# Mutating an antibody Fv against an AIG2-like protein

The target was a bacterial gamma-glutamylcyclotransferase AIG2-like domain-containing protein.

Target sequence: MSQKYYFAYGSNMDGEQMRNRCPGAEQVSVGMIEGWRFRINTRGVATIVPDNGGTVYGIIWRISKDEEQVLDCYEGVKMGLYTKRTMEVRLIGVPSLEAFLYLATDTQPGTPRPGYMEAIVAAAISNDFPSSYVQELRTWCTTDV

Starting Fv, numbered sequentially along each chain: VH: QVQLVQSGAEVKKPGSSVKVSCKASGGTFNSYTLSWVRQAPGQGLEWMGWIVRGLRMANYAQKFQGRVIITADESSNTAYMELNSLKSEDTAVYYCAKATLIENPDTGKVDIVPGAIWGQGTMVTVSS VL: DIVLTQTPLSLPVSLGDQASISCRSSQSLVDSKGDNYLHWYLQKPGQSPKLLIYKASNRLSGVPDRFSGSGSGTDFTLKISRVEAEDLGVYFCSQSVDYNKITFGAGTKLELK

Co-folded model of the target and the binder:
Amino acid sequence: MSQKYYFAYGSNMDGEQMRNRCPGAEQVSVGMIEGWRFRINTRGVATIVPDNGGTVYGIIWRISKDEEQVLDCYEGVKMGLYTKRTMEVRLIGVPSLEAFLYLATDTQPGTPRPGYMEAIVAAAISNDFPSSYVQELRTWCTTDV
Amino acid sequence: QVQLVQSGAEVKKPGSSVKVSCKASGGTFNSYTLSWVRQAPGQGLEWMGWIVRGLRMANYAQKFQGRVIITADESSNTAYMELNSLKSEDTAVYYCAKATLIENPDTGKVDIVPGAIWGQGTMVTVSS
Amino acid sequence: DIVLTQTPLSLPVSLGDQASISCRSSQSLVDSKGDNYLHWYLQKPGQSPKLLIYKASNRLSGVPDRFSGSGSGTDFTLKISRVEAEDLGVYFCSQSVDYNKITFGAGTKLELK
Repeated sequence: MSQKYYFAYGSNMDGEQMRNRCPGAEQVSVGMIEGWRFRINTRGVATIVPDNGGTVYGIIWRISKDEEQVLDCYEGVKMGLYTKRTMEVRLIGVPSLEAFLYLATDTQPGTPRPGYMEAIVAAAISNDFPSSYVQELRTWCTTDV
Repeated sequence: QVQLVQSGAEVKKPGSSVKVSCKASGGTFNSYTLSWVRQAPGQGLEWMGWIVRGLRMANYAQKFQGRVIITADESSNTAYMELNSLKSEDTAVYYCAKATLIENPDTGKVDIVPGAIWGQGTMVTVSS
Repeated sequence: DIVLTQTPLSLPVSLGDQASISCRSSQSLVDSKGDNYLHWYLQKPGQSPKLLIYKASNRLSGVPDRFSGSGSGTDFTLKISRVEAEDLGVYFCSQSVDYNKITFGAGTKLELK
């Protein structure tokens, strides 16, 4: 009964991965947050950082409190790899809603893990994110590694 | 490209109900608002309500509150509008319409626009 | 409800003419960022409405540049610089400043003299 909204901007935008981690997860909508920008950190995984000119797109999931605990474990919250934050997320054609998201403690830019960005880009395309945002995500892909 | 395909024309008697379907192809409803709009013969457009399937949330124009039910079926990628207690003045073409993100190719600005994609319409005739 | 008043209701033209259609709102349609939530549609006979202009002045991709929209707040205009036969039909303005109370103008029929 206790349900939470979770904003995924990284690999958890992949519906297959998200259903494996949170079998009861339901995709609610595409969402966006203004004033933030996508970044790959030194661990090669996604975070977002403040940027007045930026917008981050993602997927809002409805999950249970038990599933939130599973995600917290996966994201290494106890180890300090990610911290949680609640933000107001804008939706497509309806009012904003509050969702929690994970912010990496390491915000320095790095190189994505192999295959990591390809999954994120595929999810962005399948959810009709703006082409300019998909191209922004593609700038993190390595071409000759 | 998302296309919206609606069910066929219907003839109904006063006091009965109608349920019009709207199926998306080449995409899905689950991330976007879907609206229902009607147009009586020779008249303008009238918004009836919207649904966001993932929120399991629908909202209705006050004129139709209590008579309209808007639903969606995730497995079939289909939305429905049911209008109860039909009257002759409910004779109209009923449209589904979808909001979307529109990107300006020159500036890169992205806007949310309701009614960007429309179904072909469903004629509902209410006569005794 | 926000009332949209279109003028004229009927606009007879010859091909090649300039056409101008007005939409006036009972309430301001501008938000705090300066965006105007006023949209223009064309409905050709037997067809569903088709979006032409969104947020007062933005032409949808694929819409000819002879179409232009202008205005802010309560007064909006759609112009067609050189009317072609494919432009004939009924033009509607619509507002979405309140998603729970979307409204439409009564329409302007663009027709040959």

All structures and outcomes here are computed predictions rather than measurements.

## Step 1: heavy T33F/W50I

Heavy T33 (CDR-H1) hydrogen-bonded to the backbone of target loop residues I92 and G93, while heavy W50 (CDR-H2) lay against target V94. With T33F/W50I, the complex was predicted to form less readily, so the starting design remained the template.

No reliable binding geometry emerged. Phenylalanine adds bulk and lacks threonine's hydroxyl, and isoleucine offers less surface than tryptophan, so either could have hurt.

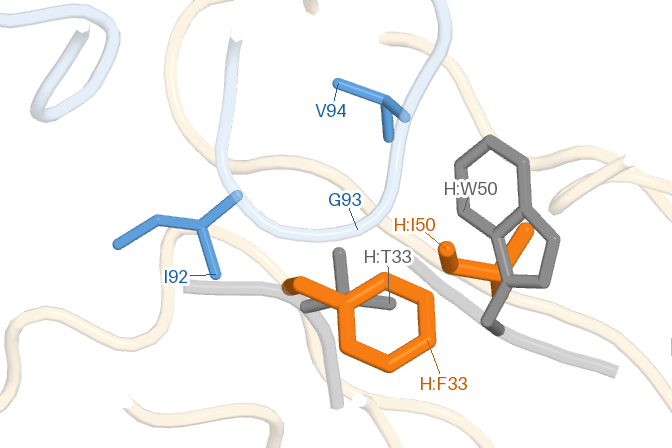
Heavy T33F/W50I near target I92, G93 and V94, with old side chains gray, new ones orange and target residues blue. Here and below, any dashes link polar atoms that lie close in one sampled model; only those that persist from model to model count as bonds in the text.

## Step 2: heavy W50Y/I112V

Heavy W50 touched target V94, and heavy I112 (CDR-H3) touched target I92. Relative to the template, W50Y/I112V seemed to leave predicted complex formation about the same and was not adopted.

Both replacements kept those contacts, suggesting that a smaller aromatic and a shorter branched side chain could cover the same hydrophobic loop.

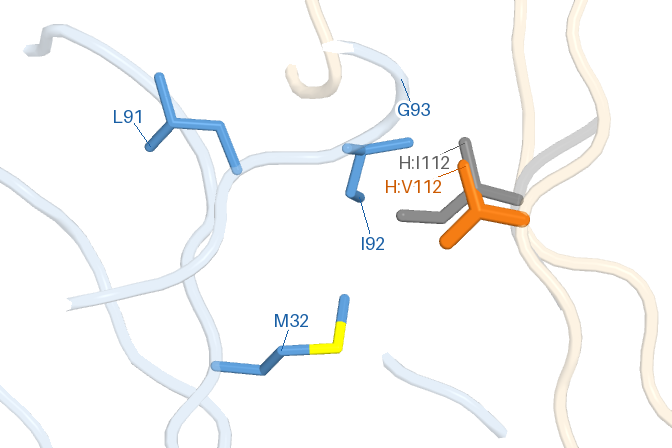
Heavy I112V with target M32, L91, I92 and G93.

## Step 3: heavy R56N, light K33P

Heavy R56 (CDR-H2) formed a salt bridge with target E26, and light K33 (CDR-L1) formed one with target E34. Each also sat near a target arginine, R62 and R90 respectively. The computed verdict was detrimental, and the template stayed.

The model could not place this variant reliably. Both positive charges were gone and proline may have distorted CDR-L1, but these effects could not be separated.

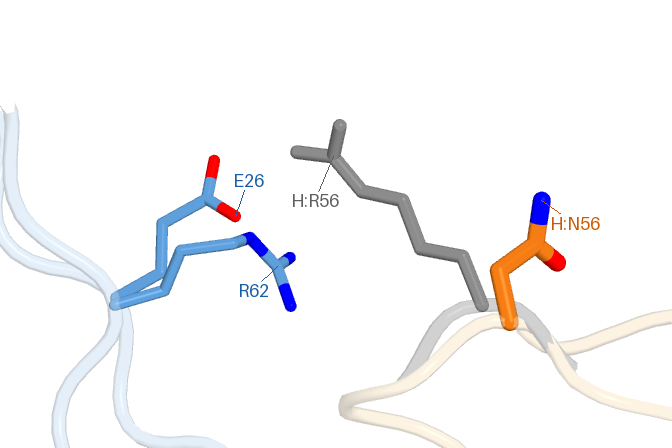
Heavy R56N with target E26 and R62.

## Step 4: heavy G108S, light Y99V

Heavy G108 (CDR-H3) only grazed target S132, and light Y99 (CDR-L3) rested on target G93. With both mutations, the complex was predicted to form far more readily, and this became the template.

Heavy S108 remained marginal, but light V99 reached target G93, V94 and P95. Heavy W50, A99 and L101 gained contacts with target P95, I92 and M32 respectively. Heavy S31 and Y32 lost hydrogen bonds, and Y32 also left target I92. The compact valine may have let the target loop settle more snugly, though neither mutation was tested alone.

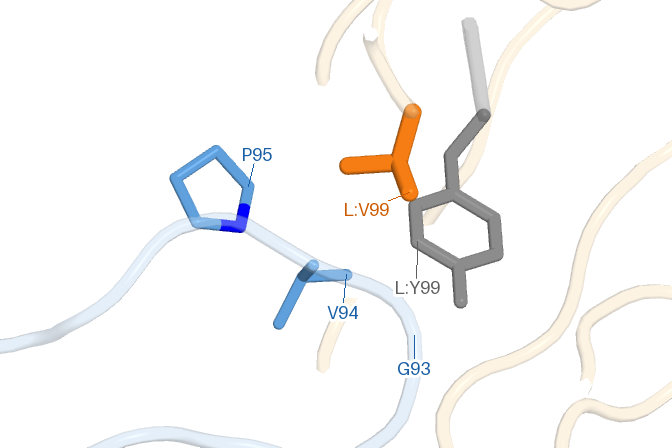
Light Y99V with target G93, V94 and P95.

## Step 5: heavy L101F/E103R

In CDR-H3, heavy L101 contacted target M32, I92 and P130, while heavy E103 hydrogen-bonded to target S131 and S132, including their backbone. L101F/E103R seemed to strongly disfavor the modelled complex and was dropped.

No dependable structure resulted. Those serines lie in a helix, where a carboxylate can accept hydrogen bonds that arginine cannot. Phenylalanine may also have crowded the leucine's site.

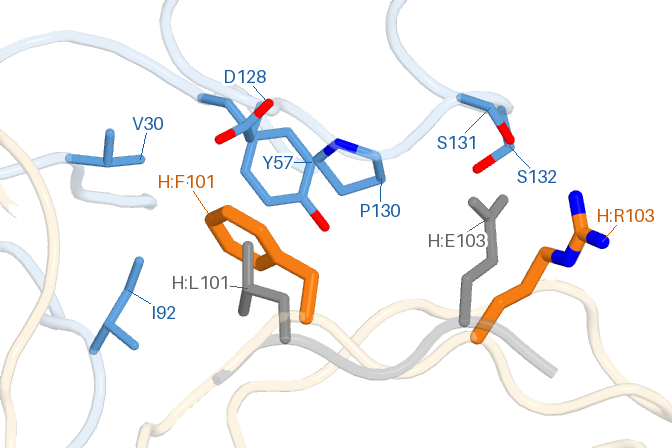
Heavy L101F/E103R with target V30, Y57, I92, D128, P130, S131 and S132.

## Step 6: heavy L55I/I112F

Heavy L55 (CDR-H2) nestled against target strand residues Y5, V28 and L97, and heavy I112 against target M32 and I92. The predicted verdict was strongly detrimental, leaving the template unchanged.

The binding geometry was uncertain. Both positions stayed hydrophobic, so shape was the likelier problem: isoleucine branches closer to the backbone than leucine, and phenylalanine needs more room than isoleucine.

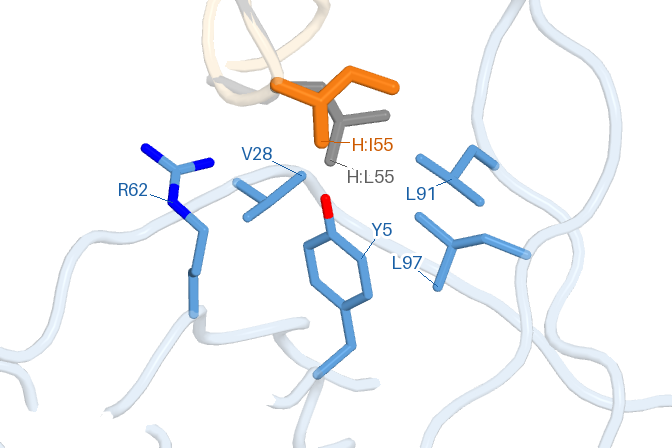
Heavy L55I with target Y5, V28, R62, L91 and L97.

## Step 7: heavy N30D/L55I

Heavy N30 (CDR-H1) shared a backbone hydrogen bond with target V30 and touched target N127. Heavy L55 sat against target Y5, V28 and L97. With N30D/L55I, the complex was expected to form far less readily, so the pair was discarded.

Heavy D30 kept the backbone bond and traded target N127 for hydrogen bonds with target Q27 and S29. Heavy I55 kept the leucine's partners, while light V99 lost target P95. These contacts did not explain so large a drop. L55I was suspect after appearing in both steps 6 and 7, but was never isolated.

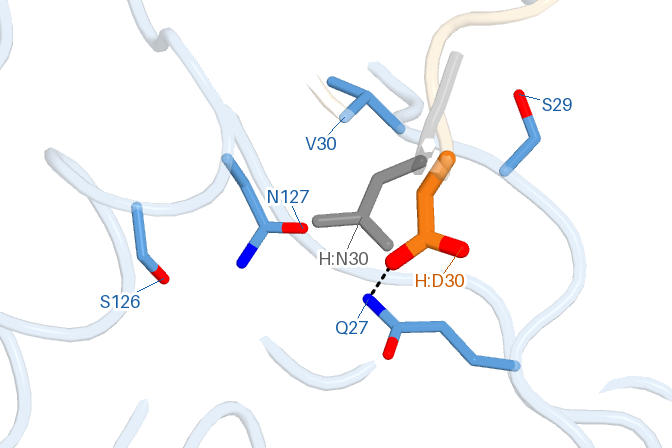
Heavy N30D with target Q27, S29, V30, S126 and N127.

## Step 8: heavy G54A/I112Q, light N100F

The backbone of heavy G54 (CDR-H2) hydrogen-bonded to target R62, heavy I112 met target M32 and I92, and light N100 (CDR-L3) brushed target P95. The trio seemed to strongly disfavor predicted complex formation and was not kept.

No trustworthy arrangement was found. Alanine might have strained the loop, glutamine put a polar group at a hydrophobic contact, and phenylalanine added bulk. Any could have contributed.

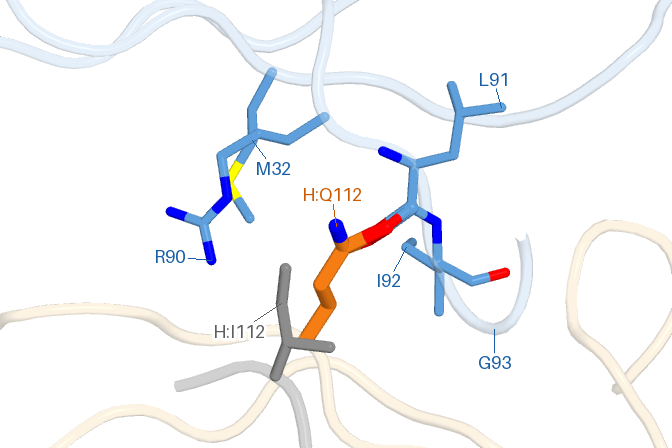
Heavy I112Q with target M32, R90, L91, I92 and G93.

## Step 9: heavy N30Y/S31P

Heavy N30 bonded to target V30 through the backbone and touched target N127. Heavy S31 skimmed target S29, V30 and I92. The computed verdict was strongly detrimental, and the template stood.

The complex could not be modelled with confidence. A large ring next to a rigid proline plausibly disturbed the fit of CDR-H1 along the target strand.

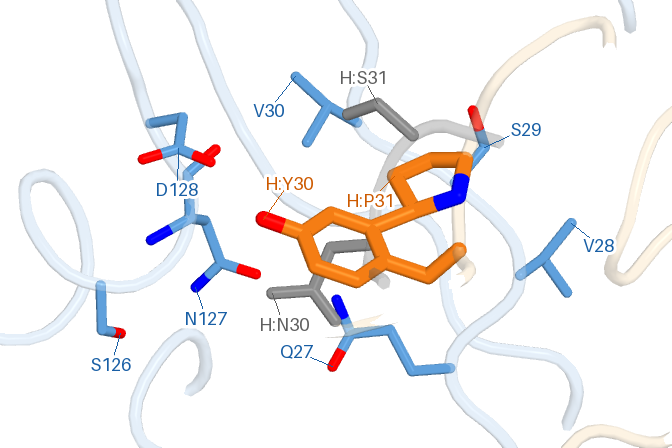
Heavy N30Y/S31P with target Q27, V28, S29, V30, S126, N127 and D128.

## Step 10: heavy V52F/R56G

Heavy V52 (CDR-H2) touched target V94, and heavy R56 paired with target E26 close to the like-charged target R62. With V52F/R56G, the complex was predicted to form more readily, making this the new template.

Heavy F52 spanned target S29, L91 and V94, while heavy G56 made no lasting contact. Heavy T33 now bonded to target I92 backbone to backbone, heavy Y32 regained I92, and heavy T28 reached target N127, although heavy W50 lost target P95. The ring probably filled spare space, and removing arginine may have eased repulsion. The salt bridge was dispensable here, so its loss alone may not explain step 3.

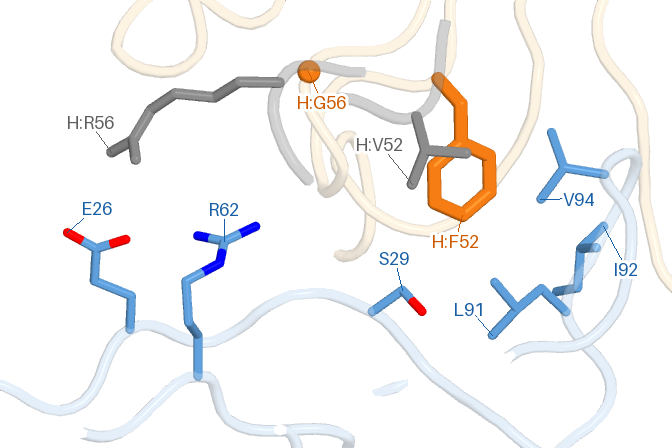
Heavy V52F/R56G with target E26, S29, R62, L91, I92 and V94.

## Step 11: light Y37D/S96D

Neither light Y37 (CDR-L1) nor light S96 (CDR-L3) consistently touched the target. Relative to the template, Y37D/S96D seemed to favor the modelled complex and was carried forward.

The aspartates made no stable target contact either. Heavy E103 gained packing against target S132 and light K33 against target R90, while heavy T28 and A99 lost target N127 and I92. The effect was presumably indirect, through loop position or charge.

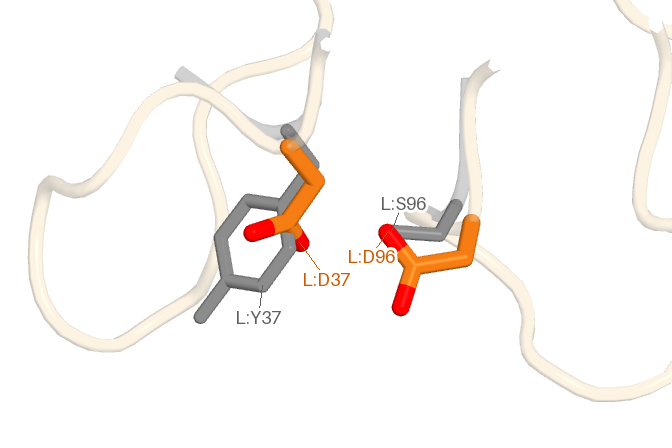
Light Y37D/S96D, with no target residue close enough to draw.

## Step 12: heavy I102L/P114S/G115I

Heavy I102, P114 and G115, all in CDR-H3, had no persistent target contacts. The predicted verdict was beneficial, and the variant became the template.

The replacements also stayed off the target, and light K33 lost its packing against target R90, so contacts did not explain the gain. Replacing proline and glycine may have changed the loop's preferred shape.

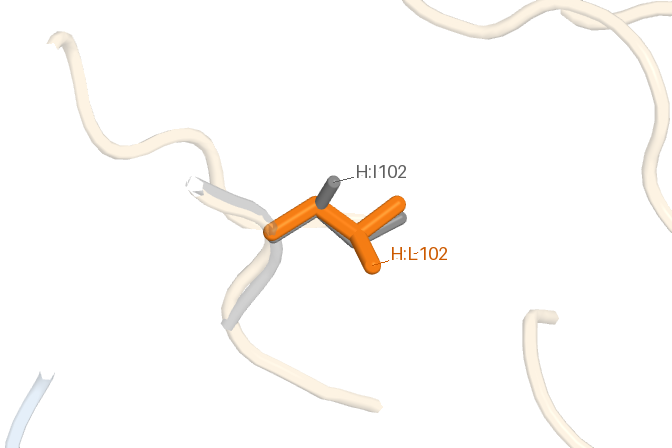
Heavy I102L, with no target residue close enough to draw.

## Step 13: heavy S31R/L55Y/A99N

Heavy S31 lay against target S29 and V30, hydrogen-bonding to the V30 backbone. Heavy L55 contacted target Y5, V28 and L97, and heavy A99 (CDR-H3) grazed target I92. With these mutations, the complex was expected to form far less readily, so the template was retained.

Heavy R31 bonded to target N127 instead, heavy Y55 lost target V28, and heavy N99 remained marginal. Heavy E103 gained target P130, but heavy Y32 and T33 lost contacts with target I92 and G93. The larger side chains may together have pushed CDR-H1 out of place.

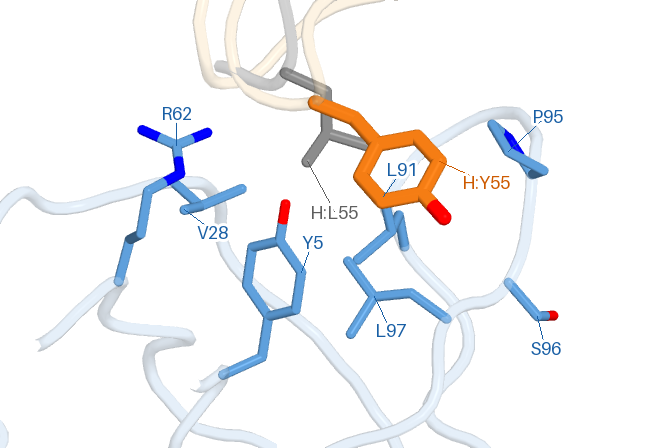
Heavy L55Y with target Y5, V28, R62, L91, P95, S96 and L97.

## Step 14: heavy T33D/V110T

Heavy T33 shared a backbone hydrogen bond with target I92 and touched target G93. Heavy V110 (CDR-H3) rested on target P130. T33D/V110T seemed to strongly disfavor predicted complex formation and was set aside.

No convincing structure emerged. Adding a charge beside the hydrophobic loop or a hydroxyl against proline could have cost hydration without a compensating bond.

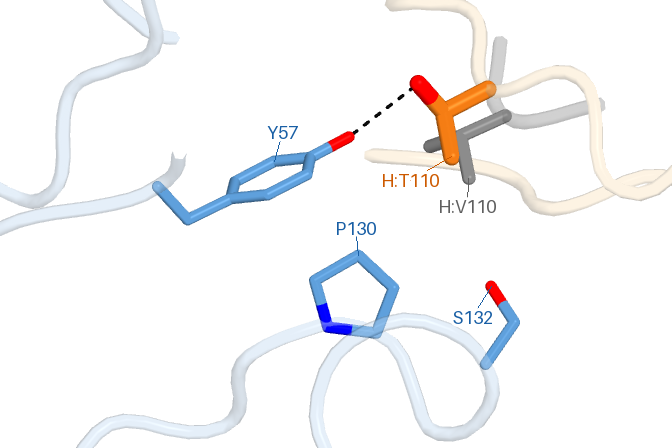
Heavy V110T with target Y57, P130 and S132.

## The final design and what the target wanted

The best design came from step 12 and was predicted to bind far better than the start. It carried heavy V52F/R56G/I102L/G108S/P114S/G115I and light Y37D/S96D/Y99V.

Final sequence: VH: QVQLVQSGAEVKKPGSSVKVSCKASGGTFNSYTLSWVRQAPGQGLEWMGWIFRGLGMANYAQKFQGRVIITADESSNTAYMELNSLKSEDTAVYYCAKATLLENPDTSKVDIVSIAIWGQGTMVTVSS VL: DIVLTQTPLSLPVSLGDQASISCRSSQSLVDSKGDNDLHWYLQKPGQSPKLLIYKASNRLSGVPDRFSGSGSGTDFTLKISRVEAEDLGVYFCSQDVDVNKITFGAGTKLELK

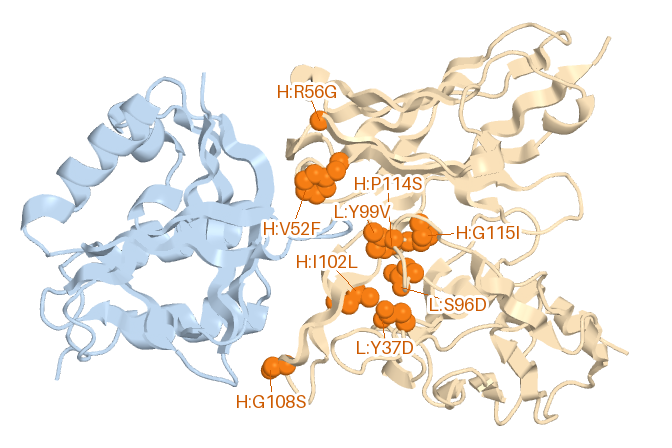
The whole final complex, with the target pale blue, the binder pale orange and side chains that differ from the start as orange spheres.

The predictions favored close hydrophobic coverage of the target's L91–V94 loop: aromatics at heavy 32, 50 and 52, branched aliphatics at heavy 101 and 112, and a compact valine at light 99. They also favored keeping heavy L55 against target Y5, V28 and L97, and heavy V110 against target P130.

The preferred polar anchors were small heavy S31 and T33 at the backbone of target V30 and I92, heavy G54 at target R62, and acidic heavy E103 at target S131 and S132. Light K33 kept its salt bridge to target E34, whereas the bridge to target E26 was expendable.

Since every step combined mutations, the cautions apply to combinations. The predictions disfavored variants that put bulk or charge at heavy 31 or 33, replaced heavy L55, reversed the charge at heavy 103, introduced proline into contacting loops, or made heavy 110 or 112 polar.